Engineer: The target is small ribosomal subunit protein bS6 from a Bacteroidota bacterium.

Target sequence: MPRLDPVNQYEVTQIWPPDLSPEEYKTYLEEFNTFLTQNGAEIVNQEVWGLRRLAYPIAKRESGYYVYTEFRSPASFLGQLRRYLQLRSYVLRELIVKLDKHAVEFNRRRQEKLRNQTPSQV

Starting minibinder: GKSALQKLFEDFVEMLAKRLDKSPHRARFYVEDGKLVSFSFEGFKDPEKRKKAEEFFKEQLKIIEQ

This is the structural model for those sequences.
């Protein structure tokens, strides 16, 4: 298969309703990850930040469930991603950021820093 | 831990919600090279209110970028 499109790195942050069941959160996350990997995206990092207080209500709720995913894909994938998220009424917020090489390096160093924040063990 | 860009985005959405006395039901944003490339808001039944919210958001970005 020819590879015609350059691969870029992106991050997507989503906010879901705070009142889904634990099973629903797990299922929706698995569906999202499967969608990415089956459509030519590679998950680089994923952080589930969980329930967080909102400064203003979204859909009458004062909290939201945050999911952060960093992935690599061709730019042509973004249309599919936006459509996927749009069709899912539980996705209340989506922020997609295309990372340049400086942002990629910043995120890599942040990930290393978080892993190294555990106190030294003698 | 949130990225600096995500925190800036949440501050903008919060400021917008204060001005409109209601946050939009859904909001979508796309950022490239540190600049907002596209966005949309949903949950405004009146297209004129949605347009006003989008213009207000763009104007707040210009003020902050000064």
């Amino acid at each position: 298969m020819p590879r015609l499109d350059p691969v870029n790195q992106y991050e997507v942050t989503q906010i879901w309703p705070p009142d889904l069941s634990p099973e629903e959160y797990k299922t929706y996350l698995e569906e999202f990850n499967t969608f990415l990997t089956q459509n030519g995206a590679e998950i680089v990092n994923q952080e589930v930040w969980g329930l967080r207080r909102l400064a203003y209500p979204i859909a009458k709720r004062e909290s939201g469930y945050y999911v952060y995913t960093e992935f690599r894909s061709p730019a042509s994938f973004l249309g599919q991603l936006r459509r996927y998220l749009q069709l899912r009424s539980y996705v209340l917020r989506e922020l997609i950021v295309k990372l340049d090489k400086h942002a990629v390096e910043f995120n890599r160093r942040r990930q290393e820093k978080l892993r190294n924040q555990t106190p030294s063990q003698v | 831990g949130k990225s600096a860009l995500q925190k800036l985005f949440e501050d903008f959405v919060e400021m917008l919600a204060k001005r409109l006395d209601k946050s939009p039901h859904r909001a979508r944003f796309y950022v490239e090279d540190g600049k907002l490339v596209s966005f949309s808001f949903e949950g405004f039944k009146d297209p004129e209110k949605r347009k006003k919210a989008e213009e207000f958001f763009k104007e707040q970005l210009k003020i902050i970028e000064q």

Analyst: Every structure and binding outcome here is predicted from modelled complexes, not measured.

Engineer: Does changing the binder by Q6Y, P24F, R26V and D33E enhance binding?

Analyst: No, it reduces predicted binding, and the variant has no reliable pose. The binder's R26 hydrogen-bonds to the target backbone at L85, Q86 and V91, which valine's side chain cannot do. That is a plausible cost, but the other changes could contribute.

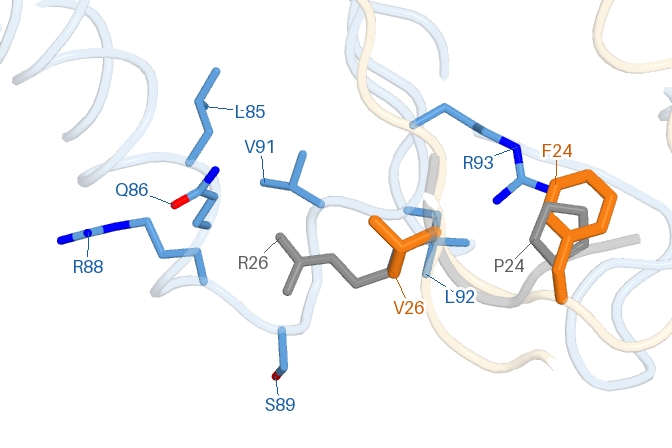
Binder changes R26V and P24F near target L85, Q86, V91 and R93, with old side chains gray, new ones orange and target residues blue. Throughout, dashed lines are the polar contacts of just the one model drawn; the text counts only contacts that most of the models share.

Engineer: Do E14A and S23D push affinity up or down?

Analyst: Neither, by the prediction. In the binder's first helix, A14 keeps target Y56 but loses A55, and binder A17 leaves Y56. In the loop, D23 trades a hydrogen bond to the target's P57 backbone for one to A59 and adds a salt bridge with R93. Gains and losses may cancel.

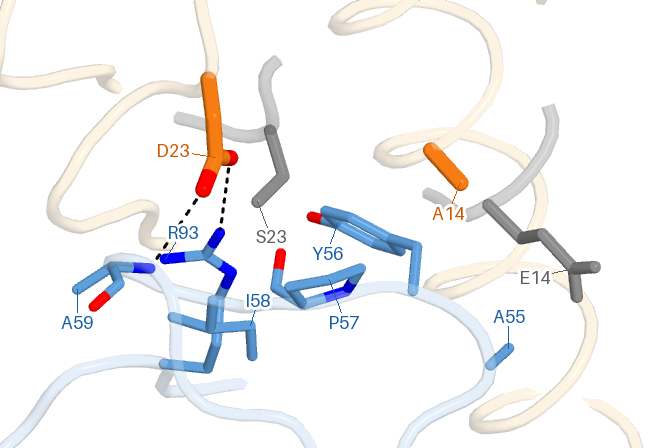
S23D and E14A beside target Y56, P57, A59 and R93.

Engineer: Should R28Q, Y30N, E32F and D33N bind worse than the working design, still our starting sequence?

Analyst: Yes, worse is expected, with the placement uncertain. These changes along and just past the binder's first strand remove the charges pairing with target E94 and K98, and the ring lying against L78 and I96. Their separate costs are unknown.

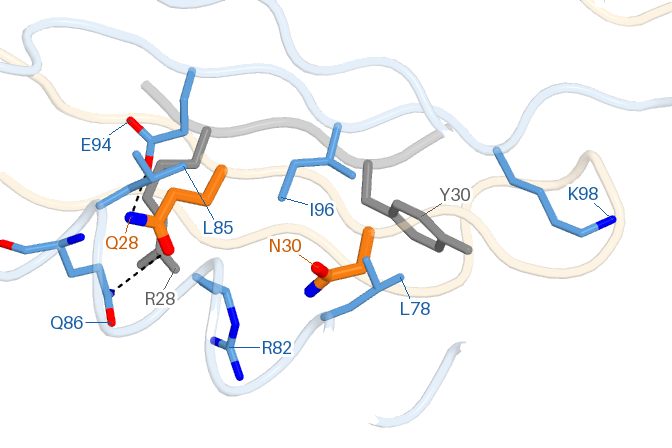
R28Q and Y30N near target L78, E94, I96 and K98.

Engineer: True or false: a variant with K2L, E10R, A27H and E32R binds about as well as the working design?

Analyst: False; it is predicted to bind worse, and no dependable complex emerges. Binder positions 2 and 10 have little contact to lose. Histidine might crowd the strand pairing at target L92 and E94, while arginine at 32 might repel target K98.

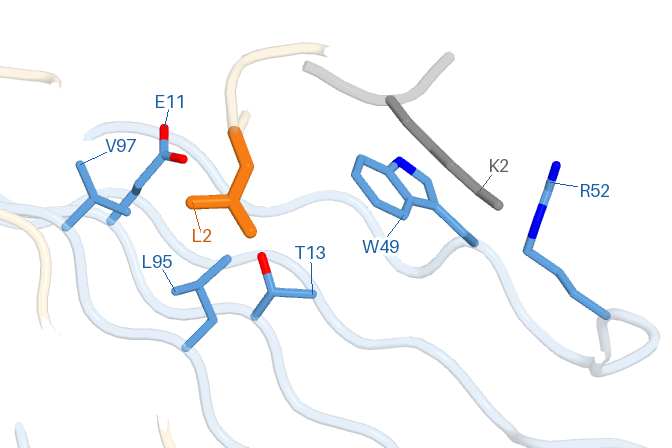
K2L, laid onto the earlier design's pose, near target W49 and R52.

Engineer: Does Y30L improve binding?

Analyst: No, computed binding is essentially unaltered. Leucine keeps target I96 but gives up L78 and K98, and binder E32 loses its salt bridge to K98. A smaller hydrophobic side chain apparently suffices here.

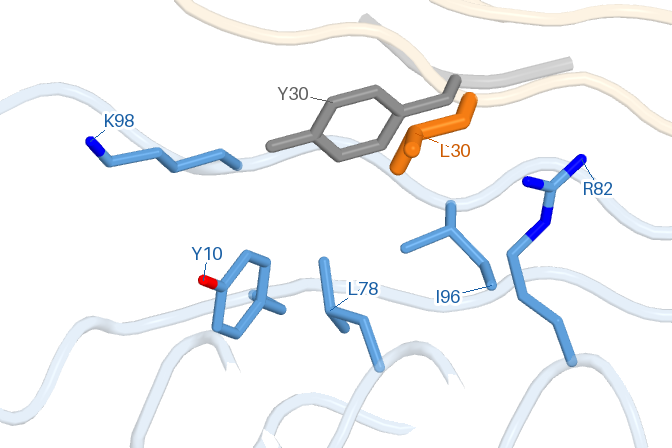
Y30L with target L78, I96 and K98.

Engineer: Which way do K2R, F9M, R28N and Y30F move affinity?

Analyst: Down, in the prediction, with no trustworthy pose. The binder loses the F9 ring that rests on target L95 and the R28 charge that pairs with E94. Since position 30 tolerates leucine, phenylalanine seems a less likely cause.

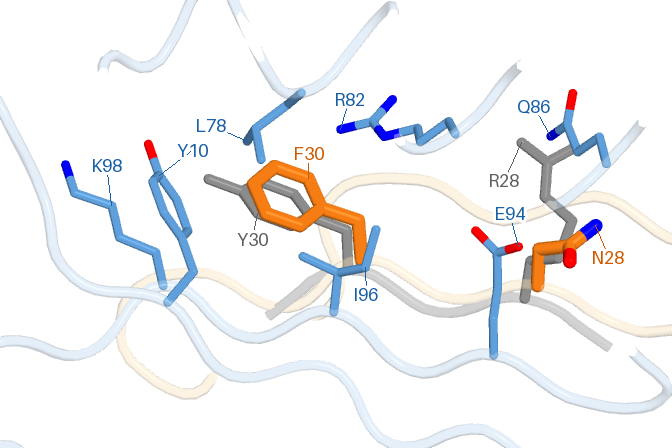
Y30F and R28N near target L78, Q86, E94 and I96.

Engineer: Should R26W with R28K bind worse than the working design?

Analyst: Yes, it is expected to, and its position on the target is unclear. Lysine preserves the charge facing target E94, but tryptophan cannot reproduce arginine's spread of hydrogen bonds to the target backbone. I suspect position 26, though neither change is isolated.

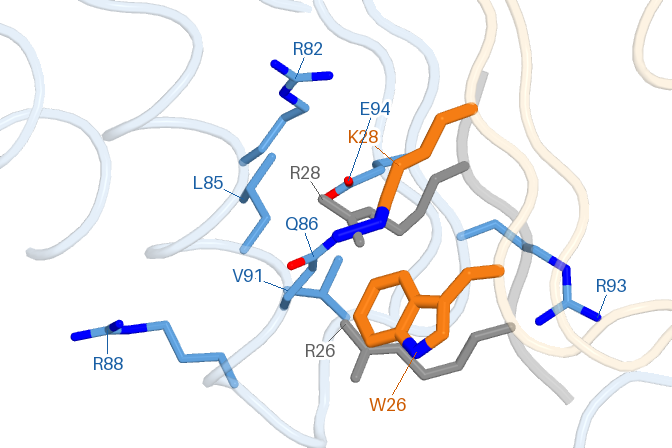
R26W and R28K near target L85, Q86, V91 and E94.

Engineer: My claim is that E10A with P24R leaves binding about equal. True or false?

Analyst: False; predicted binding is weaker, without a settled pose. Binder E10 has no consistent partner, while P24 bonds to target R93 through its backbone. Losing proline could loosen that loop, and arginine brings a like charge toward R93, but both explanations are inferences.

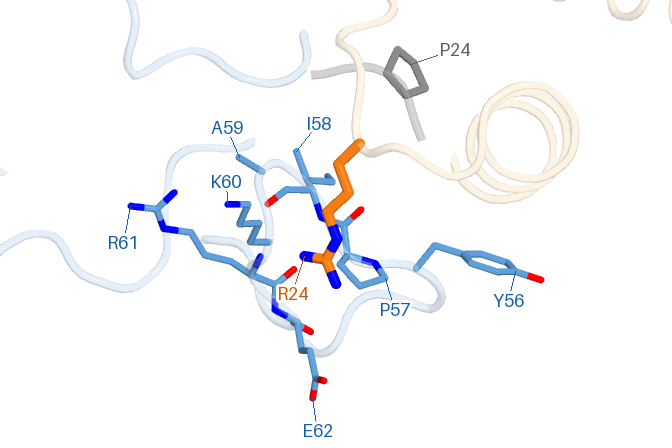
P24R, laid onto the earlier design's pose, beside the target loop from Y56 to E62.

Engineer: Do A17W, R28Y, E32D and D33N enhance binding?

Analyst: No, modelled binding stays about level. Binder position 17 shifts from target Y56 to P57, Y28 lies against target R82, E94 and I96, and D32 still touches K98. The salt bridges to E94 and K98 disappear, so they seem dispensable, at least with new packing to compensate.

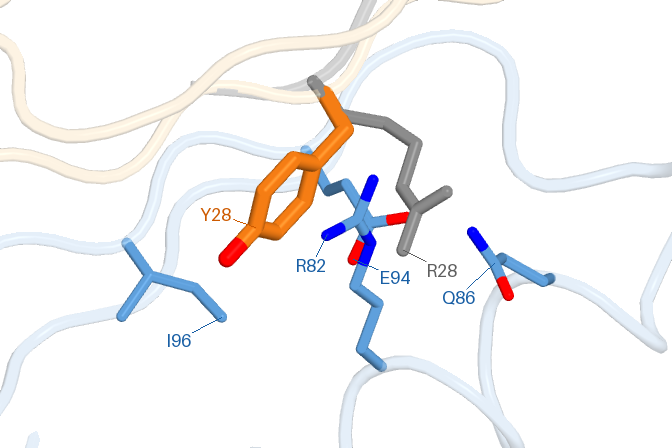
R28Y with target R82, E94 and I96.

Engineer: Does K18E send affinity up or down?

Analyst: Neither, it seems from the prediction. This helix position loses its contact with target Y56, and binder Q6 comes away from target W49. Neither contact appears to matter much here.

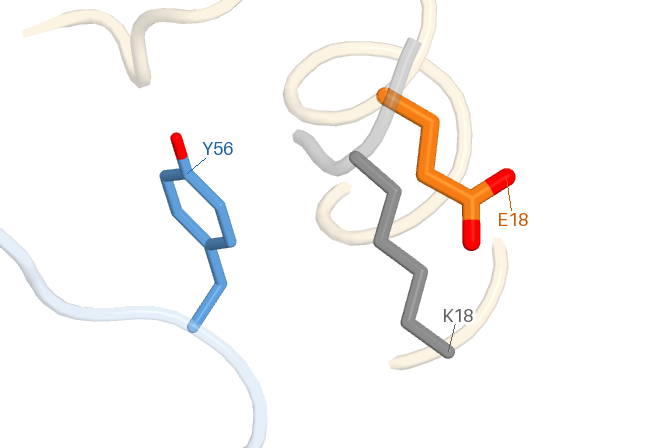
K18E beside target Y56.

Engineer: Would E32K bind worse than the working design?

Analyst: Yes, it is predicted worse, and the pose becomes unreliable. Binder E32 pairs with target K98, so this puts lysine opposite lysine. Earlier steps lose that salt bridge harmlessly, which suggests that repulsion is the problem.

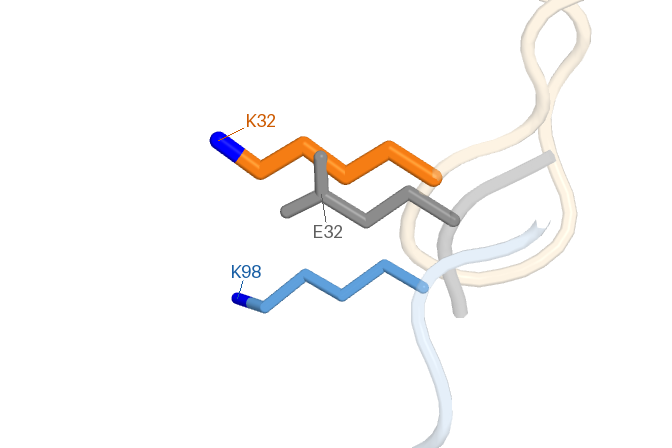
E32K beside target K98.

Engineer: True or false: K2I with V13E binds about the same as the working design?

Analyst: False; it is predicted to bind far better and becomes the working design. Both helix positions previously only graze the target. Now I2 packs against the target's aromatic W49 and Y68, as well as R110, while E13 meets target Y56 and I58 and forms a salt bridge with R93. Binder L5 and F9 gain contacts too. Hydrophobic packing and charge pairing probably anchor the helix, though their shares cannot be separated.

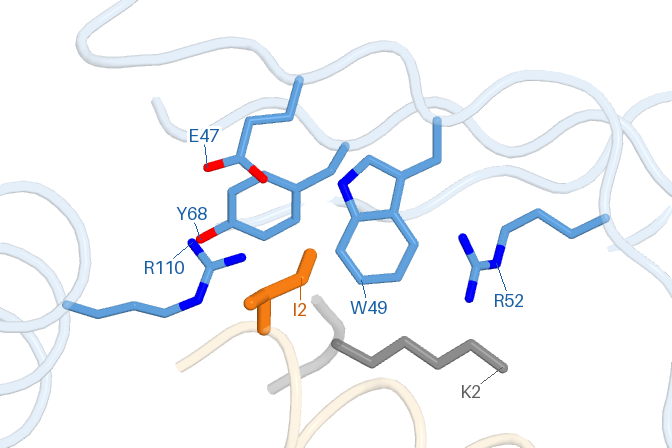
K2I with target W49, Y68 and R110.

Engineer: Does adding A27W enhance binding?

Analyst: Yes, predicted binding improves, so we carry it forward. Like alanine, tryptophan pairs backbones with target L92 and E94 and rests on R93. Nearby, binder R28 gains a bond to the target's R82 backbone and a salt bridge with E94, but approaches R82's like charge, and some packing is lost elsewhere. The contacts do not clearly explain the gain.

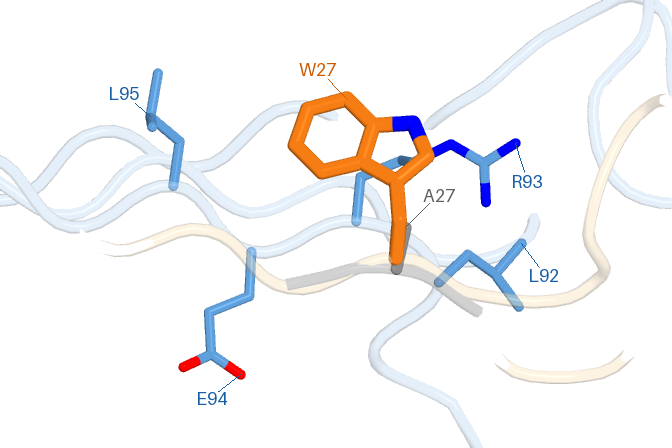
A27W with target L92, R93 and E94.

Engineer: Do Q6E, E13R, E14W and E32R raise or lower affinity?

Analyst: They lower it sharply in the prediction, leaving no credible pose. Arginine replaces the binder glutamates that pair with target R93 and K98, so both attractions probably turn into repulsions. The effects of Q6E and E14W are obscured.

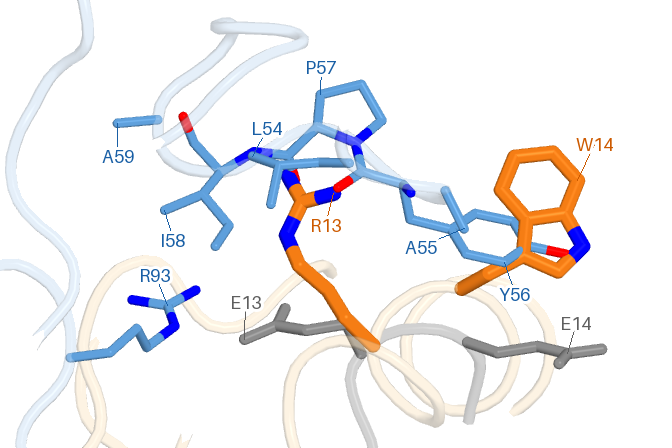
E13R and E14W, laid onto the earlier design's pose, near target Y56, I58 and R93.

Engineer: Should R28Q alone bind worse than the working design?

Analyst: No, about the same is expected. Glutamine still packs against target Q86 and E94. It loses the E94 salt bridge and the R82 backbone bond, but also removes a positive charge near R82, which may offset them.

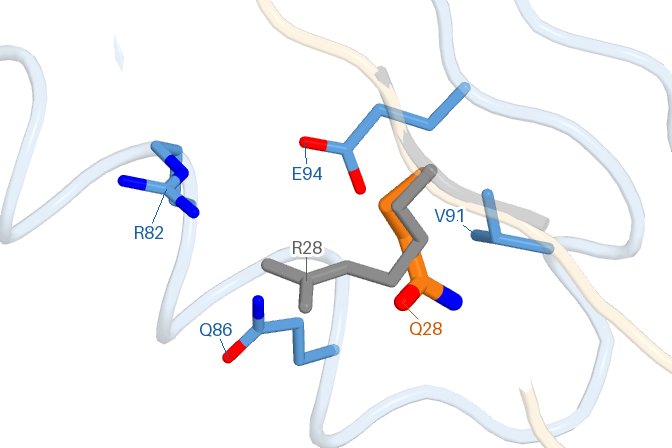
R28Q with target R82, Q86 and E94.

Engineer: V31M binds about as well as the working design: true or false?

Analyst: False; computed binding is worse. Backbone pairing with target I96 and K98 survives, but the side chain moves from target V97 to L95. Binder E13 trades target I58 for Y56, and binder K18 loses Y56. Perhaps the longer methionine nudges the helix, where compact valine suits the strand.

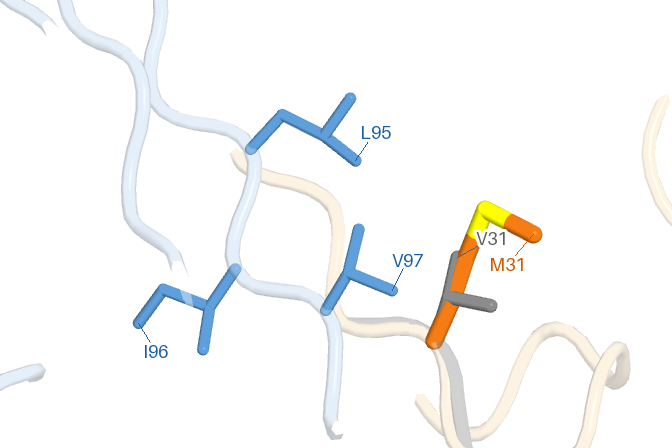
V31M with target L95, I96 and V97.

Engineer: Do R26L and F29E strengthen binding?

Analyst: No, predicted binding is far weaker, and the pose is unresolved. Leucine cannot make R26's hydrogen bonds to the target backbone at L85, Q86, R88 and V91. Glutamate puts a charge where the binder's strand pairs with target E94 and I96, near hydrophobic L95. Either could be costly.

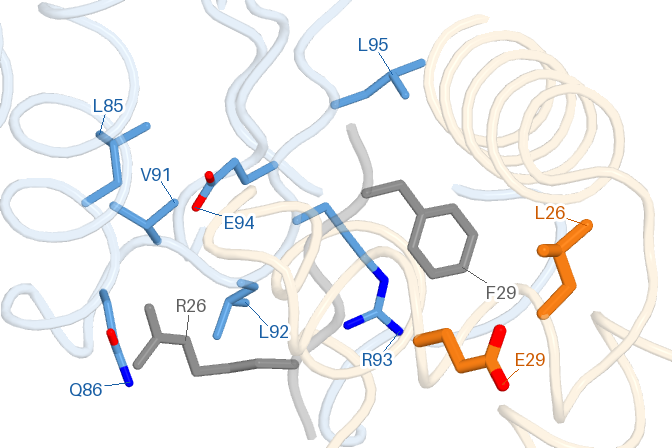
R26L and F29E, laid onto the earlier design's pose, near target L85, V91, E94 and L95.

Engineer: Do L5I, Q6E, E10D and W27A push affinity up or down?

Analyst: Up, by the prediction, and all are kept. Along the binder helix, I5 adds target T13 to its Y68 contact and D10 reaches target A55. Where Q6 only brushes target W49, E6 packs against W49, R52 and Y66 and forms a salt bridge with R52. Alanine at 27 retains the strand pairing. Since tryptophan helps on its own earlier, the helix changes probably supply this gain, though none is isolated.

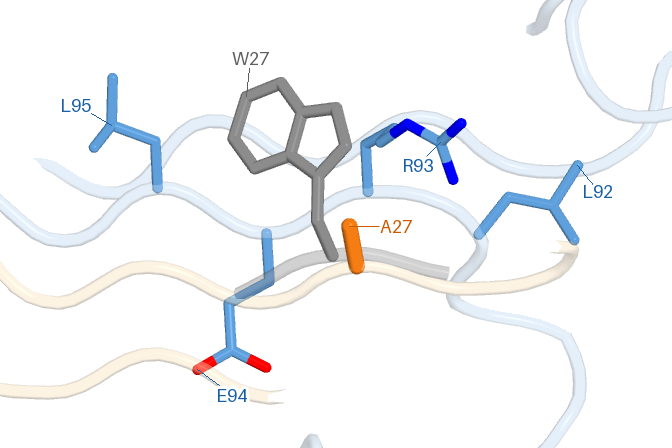
W27A with target L92, R93 and E94.

Engineer: Which design is best overall?

Analyst: That one, which differs from the start by K2I, L5I, Q6E, E10D and V13E. It has a confidently modelled interface and is predicted to bind far better than the starting design.

Final sequence: GISAIEKLFDDFEEMLAKRLDKSPHRARFYVEDGKLVSFSFEGFKDPEKRKKAEEFFKEQLKIIEQ

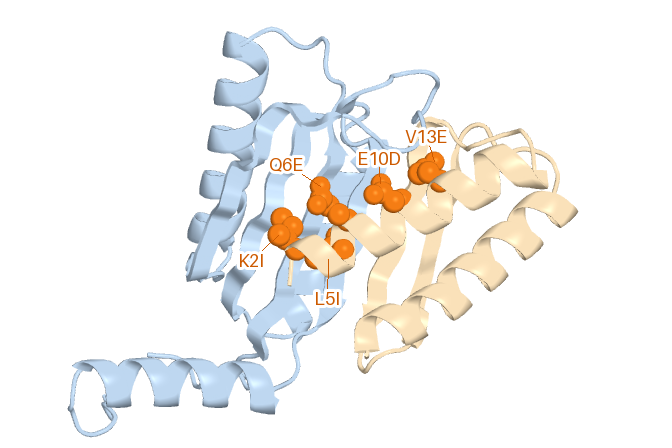
The whole final complex, with the target pale blue, the binder pale orange and side chains that differ from the start as orange spheres.

Engineer: What does this target want from a binder?

Analyst: The predictions favor a strand that pairs through binder positions 27, 29 and 31 with the target backbone from L92 to K98. They favor keeping R26 for its backbone hydrogen bonds, F9 and F29 against target L95, and compact V31 against V97. On the helix, they favor isoleucines at 2 and 5 near target Y68, and glutamates at 6 and 13 facing target R52 and R93, although these changes only appear in combinations. Binder positions 18, 28 and 30 tolerate some variation, and 27 accepts alanine or tryptophan.

They disfavor a positive charge at binder position 32, methionine at 31 and probably arginine at 13. Every variant replacing binder P24 or R26 also has weaker predicted binding, though always alongside other changes.